# Side-chain changes in a minibinder against a Cytophagales HTH cro/C1-type domain-containing protein

Target sequence: MQTNVLKPIRELINEALPANMQFKPTKDFYQQVGINKHRFSKIMRGEIQPQRNELYTIAAHFQIPAHKLL

Starting minibinder, 90 residues: SEREERRELLEVARRLLRLAREAVERGEGDEQFRRKIAQAEQLTQELEDADRRTAGSDSPAVRAALAVLSDELFWYLFQLRWRYLQRRRQ

Folding the sequences together gives this model.
């Protein structure tokens, strides 16, 4: 049971990665996912909702099942 | 393996169905959403029955259908969480 406040996608990604690893986007990352840097930053902070295809593309890049981003 | 894939799919589907039923109990979801829940419950039961049989085999079409329904339930639930986040920012 999820007992806490809704988490931004950035936190969910960090929890799914190994504990000693942090997500740090590169220049190639933004081109590979097709999301510009400013929009991506807003999505990660929870300021705007990603499109469905964007969410799955982000999840696939990090090799995280999309449902874990709930 | 086919059995491993079935069990993984069932784990995901069970979690999403629990969350979806809770959303309906809170008054969320339209008729289409409720139909997707019922369909996913039926397919989940079919796969659970297959998992209980020693030599049980299931249909790849059933697994594919449940995966699609799980994705639809996930996306709806994701949008609900987003609406709650937006309300807190107001």
């Amino acid at each position: 049971m999820q007992t806490n406040v809704l988490k931004p996608i950035r936190e969910l990604i960090n929890e799914a990665l190994p504990a000693n690893m942090q997500f740090k986007p590169t220049k190639d990352f933004y081109q590979q996912v097709g999301i510009n840097k400013h929009r991506f930053s807003k999505i990660m902070r929870g300021e705007i909702q990603p499109q469905r295809n964007e969410l799955y593309t982000i999840a696939a890049h990090f090799q995280i099942p999309a449902h874990k981003l709930l | 393996s086919e059995r491993e894939e079935r069990r993984e799919l069932l784990e995901v589907a069970r979690r999403l169905l629990r969350l979806a039923r809770e959303a309906v109990e809170r008054g969320e979801g339209d008729e289409q959403f409720r139909r997707k829940i019922a369909q996913a419950e039926q397919l989940t039961q079919e796969l659970e029955d297959a998992d209980r049989r020693t030599a049980g085999s299931d249909s790849p079409a059933v697994r594919a259908a449940l995966a699609v329904l799980s994705d639809e339930l996930f996306w709806y639930l994701f949008q609900l969480r987003w609406r709650y986040l937006q309300r807190r920012r107001q």

The site on the target, an HTH cro/C1-type domain-containing protein from Cytophagales, combined helices and loops. In the starting design, binder Phe74, Trp75, Leu77 and Phe78, all on helix 3, covered a largely hydrophobic patch that included target Ile9, Pro50, Leu55, Tyr56 and Leu70. Further along that helix, binder Arg81 and Leu85 met target Leu6, while binder Trp82 and Arg89 lay against the target loop beginning at Gly46. Binder Glu72 formed a salt bridge with target Arg52, and Val12 and Arg15 on binder helix 1 reached target His67.

All structures and effects on binding described here were computed, and none was measured. Each candidate carried changes to the binder and was compared with its parent, the best design up to that point.

## Arginine 88 to methionine

Changing arginine 88 to methionine was predicted to be neutral, and the parent was retained. Neither side chain made steady contact with the target from this position near the end of helix 3. Elsewhere, binder Asp71 gained a salt bridge to target Arg52 and a hydrogen bond to target Tyr56, with no net benefit.

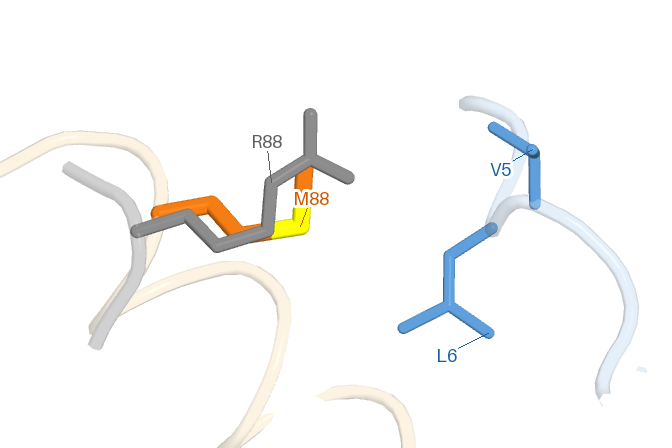
Binder arginine 88 to methionine near target Val5 and Leu6, with the old side chain in gray, the new one in orange and target residues in blue. Only one of the repeated predictions is pictured each time, with dashes for its possible hydrogen bonds; the text follows the consensus of the predictions, so the two can differ.

## Leucine 85 to phenylalanine

The candidate changing leucine 85 to phenylalanine scored level with the parent and was not kept. Leucine at this helix 3 position had touched only target Leu6, whereas the larger ring also reached Lys7, Pro8 and Gly46. Binder Asp71 again engaged target Arg52 and Tyr56. The contacts did not explain why the broader coverage brought no gain.

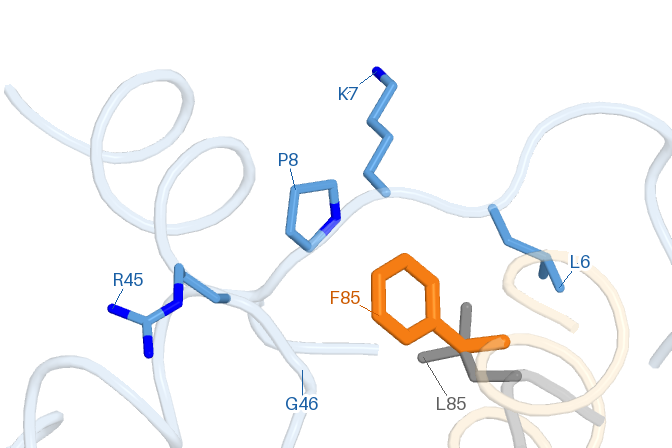
Binder leucine 85 to phenylalanine, with target Leu6, Lys7, Pro8, Arg45 and Gly46.

## Arginine 88 to leucine

Arginine 88 to leucine was predicted to be tolerated, without advantage, so the parent stayed. Like methionine, leucine found no lasting partner on the target, suggesting that hydrophobicity alone offered little here. The salt bridge from binder Glu72 to target Arg52 disappeared at no evident cost.

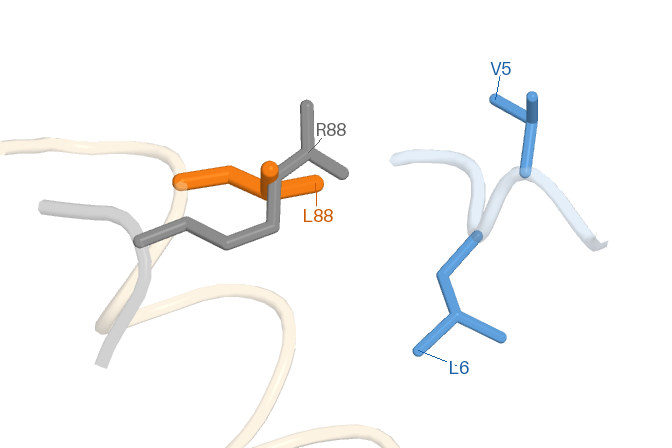
Binder arginine 88 to leucine, with target Val5 and Leu6.

## Arginine 81 to histidine

Changing arginine 81 to histidine left predicted binding about the same, and the change was not adopted. From helix 3, histidine preserved the contacts with target Leu6 and Leu70, touched Val5 and hydrogen-bonded to the backbone of Val5 and Lys7. On helix 1, binder Glu5 reached target Pro65, and binder Glu8 engaged target His67 as binder Val12 left it. A smaller polar residue could apparently stand in for arginine.

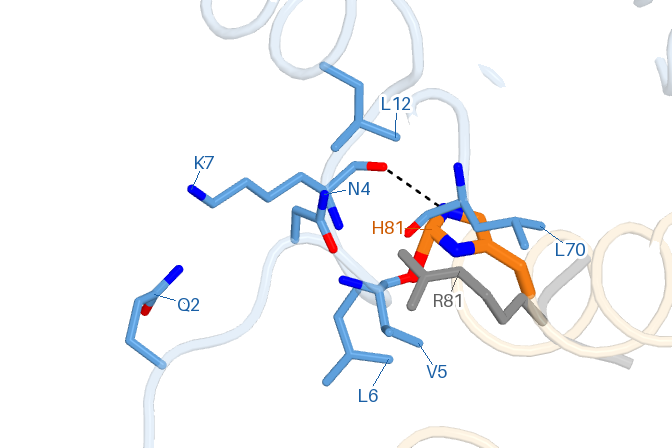
Binder arginine 81 to histidine, with target residues including Val5, Leu6, Lys7 and Leu70.

## Valine 12 to histidine, phenylalanine 74 to tryptophan, arginine 81 to glutamine and tryptophan 82 to asparagine

This combination scored far below the parent and was discarded. The binder could not be placed reliably, leaving its new contacts unknown. In the parent, binder Phe74 sat among target Leu55, Tyr56, Ala66, His67 and Leu70, and binder Trp82 covered the target's Gly46 loop. A bulkier ring may have crowded the first site while asparagine left the second uncovered, but no change was isolated.

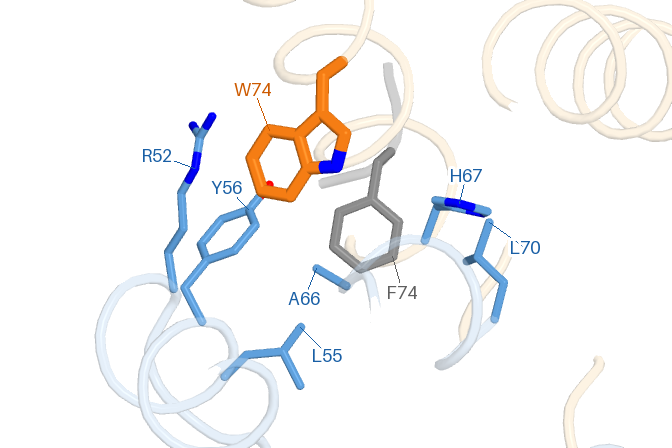
Binder phenylalanine 74 to tryptophan, laid onto the parent's pose, with target Arg52, Leu55, Tyr56, Ala66, His67 and Leu70.

## Glutamate 5 to aspartate, valine 12 to alanine, leucine 85 to phenylalanine and arginine 88 to glutamine

The predicted effect of these changes was positive, and all four passed into the new parent. On helix 1, binder Asp5 had no steady contact, like the glutamate before it, and Ala12 preserved valine's contact with target His67. Binder Phe85 extended beyond target Leu6 to Lys7 and Gly46. Binder Gln88, unlike arginine, rested against target Val5 and Leu6 and hydrogen-bonded to the Leu6 backbone, a natural pairing for an amide beside a loop.

Binder Leu16 and Leu19 also reached target His67 and Leu70, respectively, and the salt bridge to target Arg52 moved from binder Glu72 to Asp71. Since Phe85 alone had been neutral, the gain presumably needed at least one of the other changes.

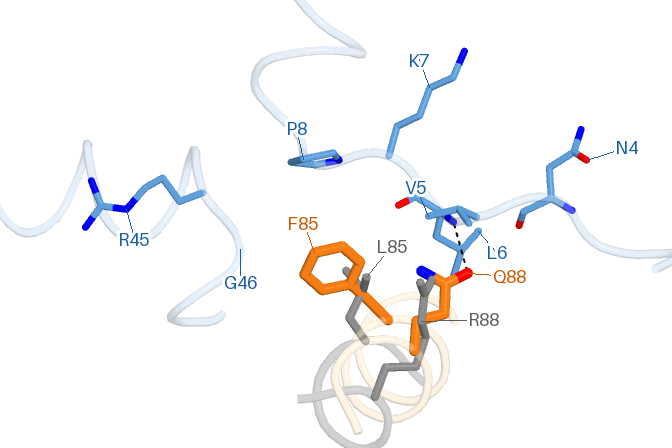
Binder leucine 85 to phenylalanine and arginine 88 to glutamine, with target Asn4 through Pro8, Arg45 and Gly46.

## Arginine 15 to histidine, aspartate 71 to lysine, phenylalanine 74 to tyrosine and phenylalanine 78 to serine

This candidate was predicted to bind far worse and was dropped. No dependable model of the complex emerged. Lysine put a positive charge where binder Asp71 had paired with target Arg52, and serine removed a ring that had nestled against target Ile9, Pro50, Leu55 and Leu70. Either could have been costly, although neither was separated from the changes at binder positions 15 and 74.

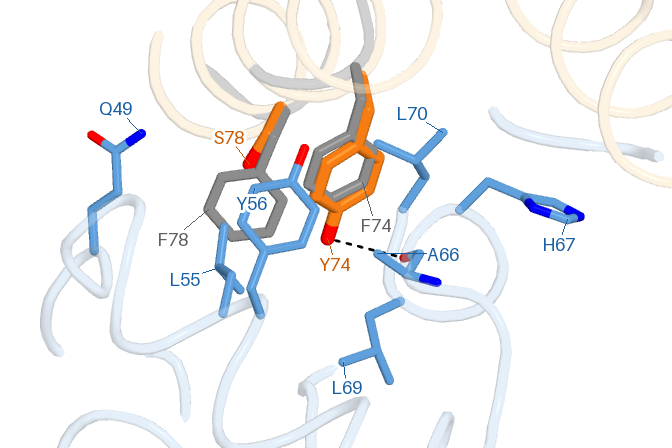
Binder phenylalanine 74 to tyrosine and phenylalanine 78 to serine, with target residues including Gln49, Leu55, Tyr56 and Leu70.

## Arginine 15 to phenylalanine, leucine 16 to glutamate, phenylalanine 74 to tryptophan and arginine 81 to threonine

Together these changes were predicted to be severely damaging, and the parent stood. The binder's position on the target became uncertain. Binder Arg15 and Arg81 had hydrogen-bonded to the target backbone at His67 and Lys7, respectively; a phenylalanine side chain cannot do so, and threonine may have been too short. The new charge at position 16 or the larger ring at 74 could also have contributed.

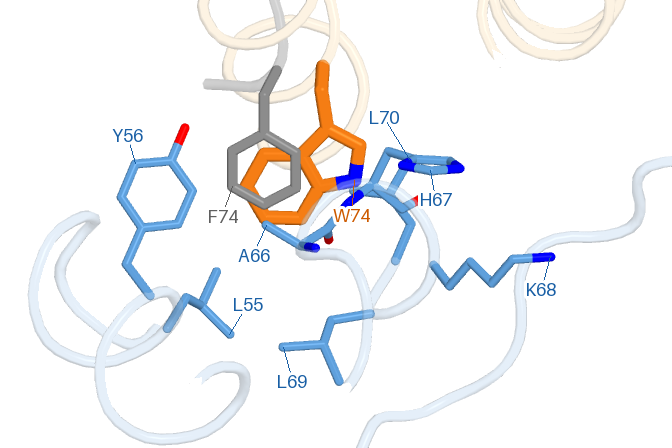
Binder phenylalanine 74 to tryptophan, with target Leu55, Tyr56 and Ala66 through Leu70.

## Valine 62 to alanine

With valine 62 changed to alanine, the candidate scored above the parent and replaced it. Neither residue at this helix 3 position was in steady contact with the target, so the interface offered no explanation. Alanine favors helices more than the β-branched valine does and may have stabilized the binding helix.

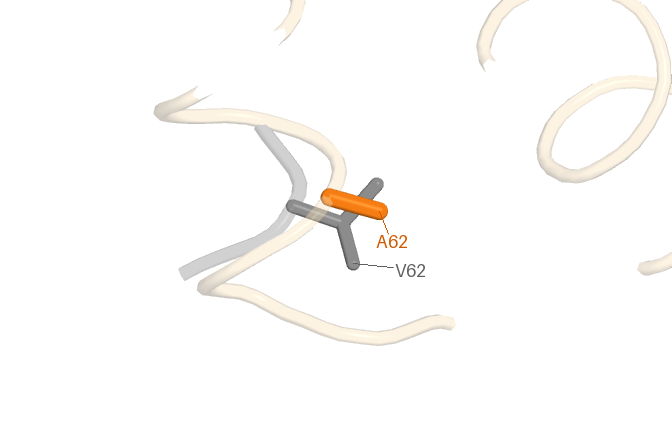
Binder valine 62 to alanine, with no target residue near enough to be drawn.

## Leucine 16 to valine, phenylalanine 74 to tyrosine, leucine 77 to histidine and phenylalanine 78 to leucine

The predicted effect of this set was strongly negative, and it was rejected. The model gave no trustworthy binding arrangement. In the parent, binder Phe74, Leu77 and Phe78 converged on target Leu70, while binder Leu16 touched target His67. Smaller or more polar side chains plausibly weakened this hydrophobic cluster, though their individual shares were unknown.

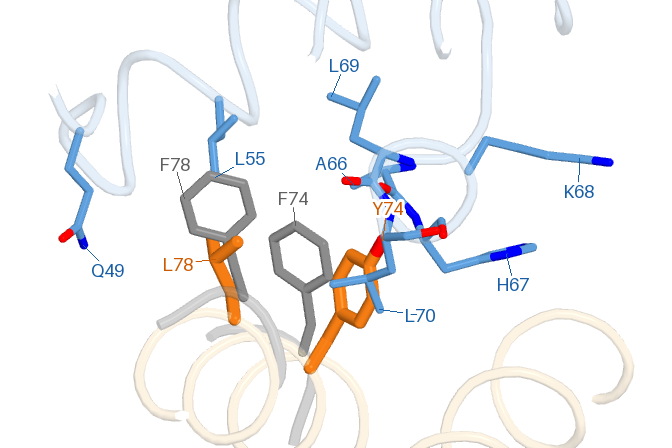
Binder phenylalanine 74 to tyrosine and phenylalanine 78 to leucine, laid onto the parent's pose, with target Gln49, Leu55 and Ala66 through Leu70.

## Leucine 16 to isoleucine

Changing leucine 16 to isoleucine gave a candidate predicted to bind worse, so leucine remained. Both residues touched target His67 from helix 1, and the contacts did not account for the difference. Branching closer to the backbone may have suited the helix less well.

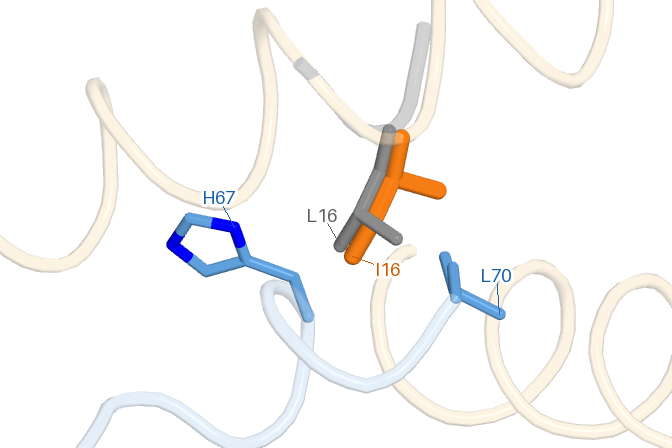
Binder leucine 16 to isoleucine, with target His67 and Leu70.

## Arginine 81 to tyrosine

The candidate changing arginine 81 to tyrosine scored below the parent and was set aside. Tyrosine retained the contacts with target Leu6 and Leu70 and the hydrogen bond to the Lys7 backbone, and it also reached Leu12 and bonded to the Ile9 backbone. Meanwhile binder Arg15 and Leu16 left target His67, as binder Asp5 and Glu8 met target Pro65 and His67, respectively. These exchanges gave no clear cause. Because histidine had been tolerated in an earlier parent, the larger ring may have been harder to accommodate.

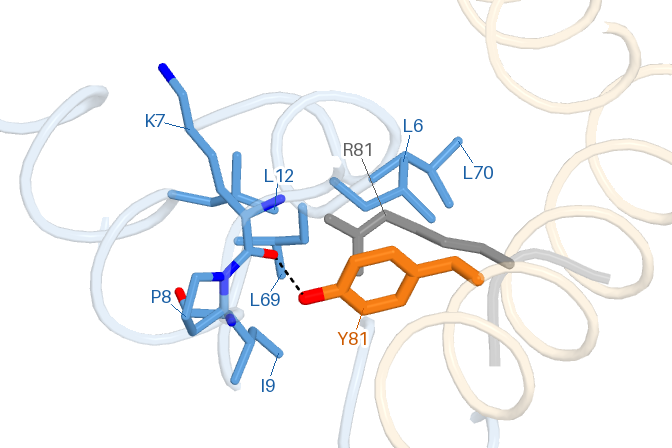
Binder arginine 81 to tyrosine, with target Leu6 through Ile9, Leu12, Leu69 and Leu70.

## Phenylalanine 85 to valine

Phenylalanine 85 to valine had a negative predicted effect and was not carried forward. The ring had spanned target Leu6, Lys7, Pro8 and Gly46, whereas valine reached only Leu6. Binder Gln88 also lost its contact with target Val5 and its bond to the Leu6 backbone, and new contacts from binder Trp82 and Tyr84 evidently did not compensate. Leucine had earlier matched phenylalanine while touching only target Leu6, so valine's short, β-branched shape or the disturbance of Gln88 may have mattered more than coverage.

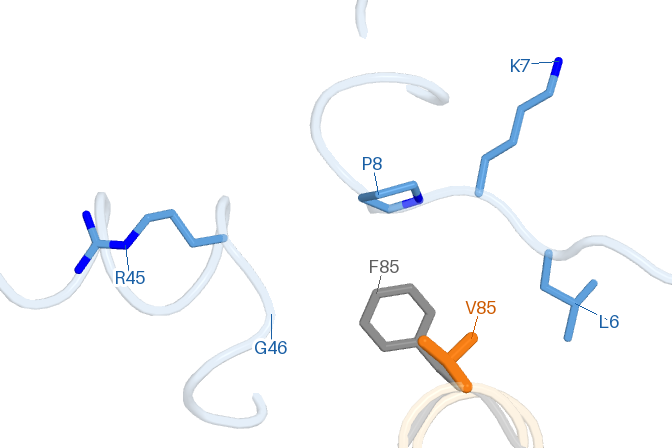
Binder phenylalanine 85 to valine, with target Leu6, Lys7, Pro8, Arg45 and Gly46.

## Tyrosine 84 to leucine

Tyrosine 84 to leucine was predicted to be advantageous, and this candidate became the parent. Tyrosine had only grazed target Leu6 from helix 3, whereas leucine settled against it, probably giving a closer hydrophobic fit. On helix 1, binder Asp5 and Glu8 gained interactions with target His67 as binder Arg15 and Leu16 lost theirs. A similar shift had accompanied tyrosine at position 81, making it a less likely source of the gain.

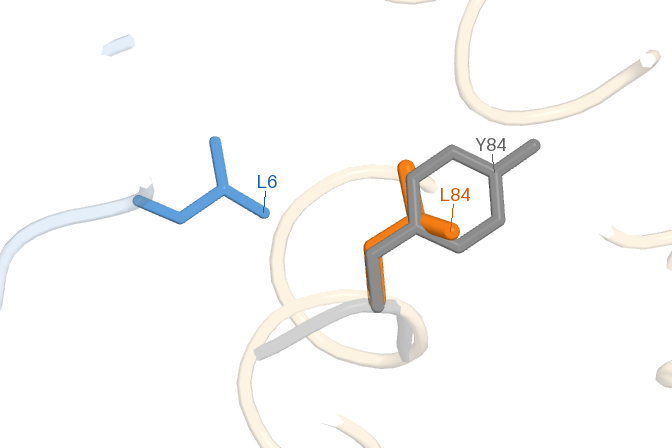
Binder tyrosine 84 to leucine, with target Leu6.

## Phenylalanine 85 to aspartate

With phenylalanine 85 changed to aspartate, the candidate scored far below the parent, which was retained. Aspartate scarcely reached target Leu6 and lost the ring's contacts with Lys7, Pro8 and Gly46. A short, charged side chain is costly to bury against a nonpolar surface, which may explain why the penalty exceeded valine's.

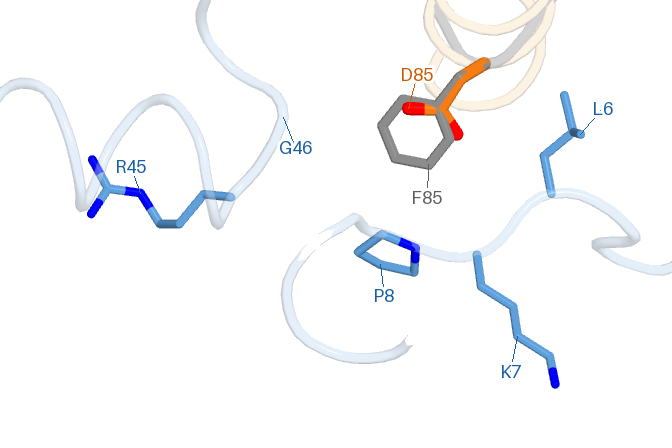
Binder phenylalanine 85 to aspartate, with target Leu6, Lys7, Pro8, Arg45 and Gly46.

## Phenylalanine 74 to serine

Changing phenylalanine 74 to serine was predicted to be damaging, and phenylalanine was kept. The ring had filled the space among target Leu55, Tyr56, Ala66, His67 and Leu70, but serine only brushed Tyr56, His67 and Leu70. Binder Asp71 now bonded to target Tyr56 through its own backbone instead of its side chain. Lost hydrophobic burial was the likeliest cause of the decline.

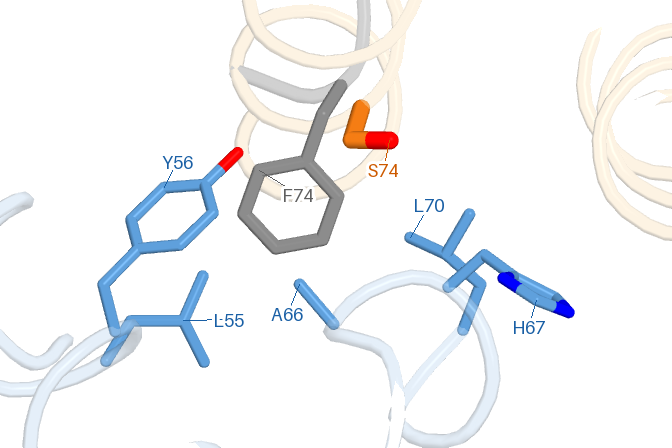
Binder phenylalanine 74 to serine, with target Leu55, Tyr56, Ala66, His67 and Leu70.

## The final design and what the predictions favored

The best design was the candidate that introduced Leu84, and it was predicted to bind far better than the starting design. It also carried Asp5, Ala12, Ala62, Phe85 and Gln88 from earlier parents.

Final sequence: SEREDRRELLEAARRLLRLAREAVERGEGDEQFRRKIAQAEQLTQELEDADRRTAGSDSPAARAALAVLSDELFWYLFQLRWRLFQRQRQ

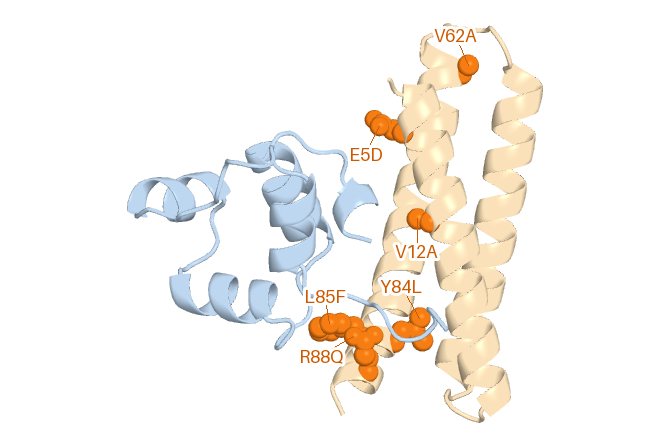
The whole final complex, with the target in pale blue, the binder in pale orange and side chains that differ from the start as orange spheres.

The predictions favored a helix presenting large hydrophobic side chains, binder Phe74, Trp75, Leu77 and Phe78, to the patch around target Leu55 and Leu70, with binder Trp82 against the target's Gly46 loop. Of these, only Phe74 was tested alone, and Trp75 was never varied. Around target Leu6, the preferred binder residues were the nonpolar Leu84 and Phe85, although leucine at 85 had served equally in the starting design. Away from the interface, alanine was favored over valine at binder position 62.

Polar side chains bordered this core. Binder Arg81, Gln86, Gln88 and Arg89 hydrogen-bonded to the backbone of target loops, and binder Asp71 bonded to target Arg52 and Tyr56. Helix 1 supplied more variable contacts around target His67 and Leu70.

The predictions argued against serine at binder position 74, valine and especially aspartate at 85, tyrosine at 81 and isoleucine at 16. Every combination that altered Phe74 along with other interface residues scored far below its parent. Added contacts did not reliably improve predicted binding, and the changes that did improve it all left the central aromatic residues intact.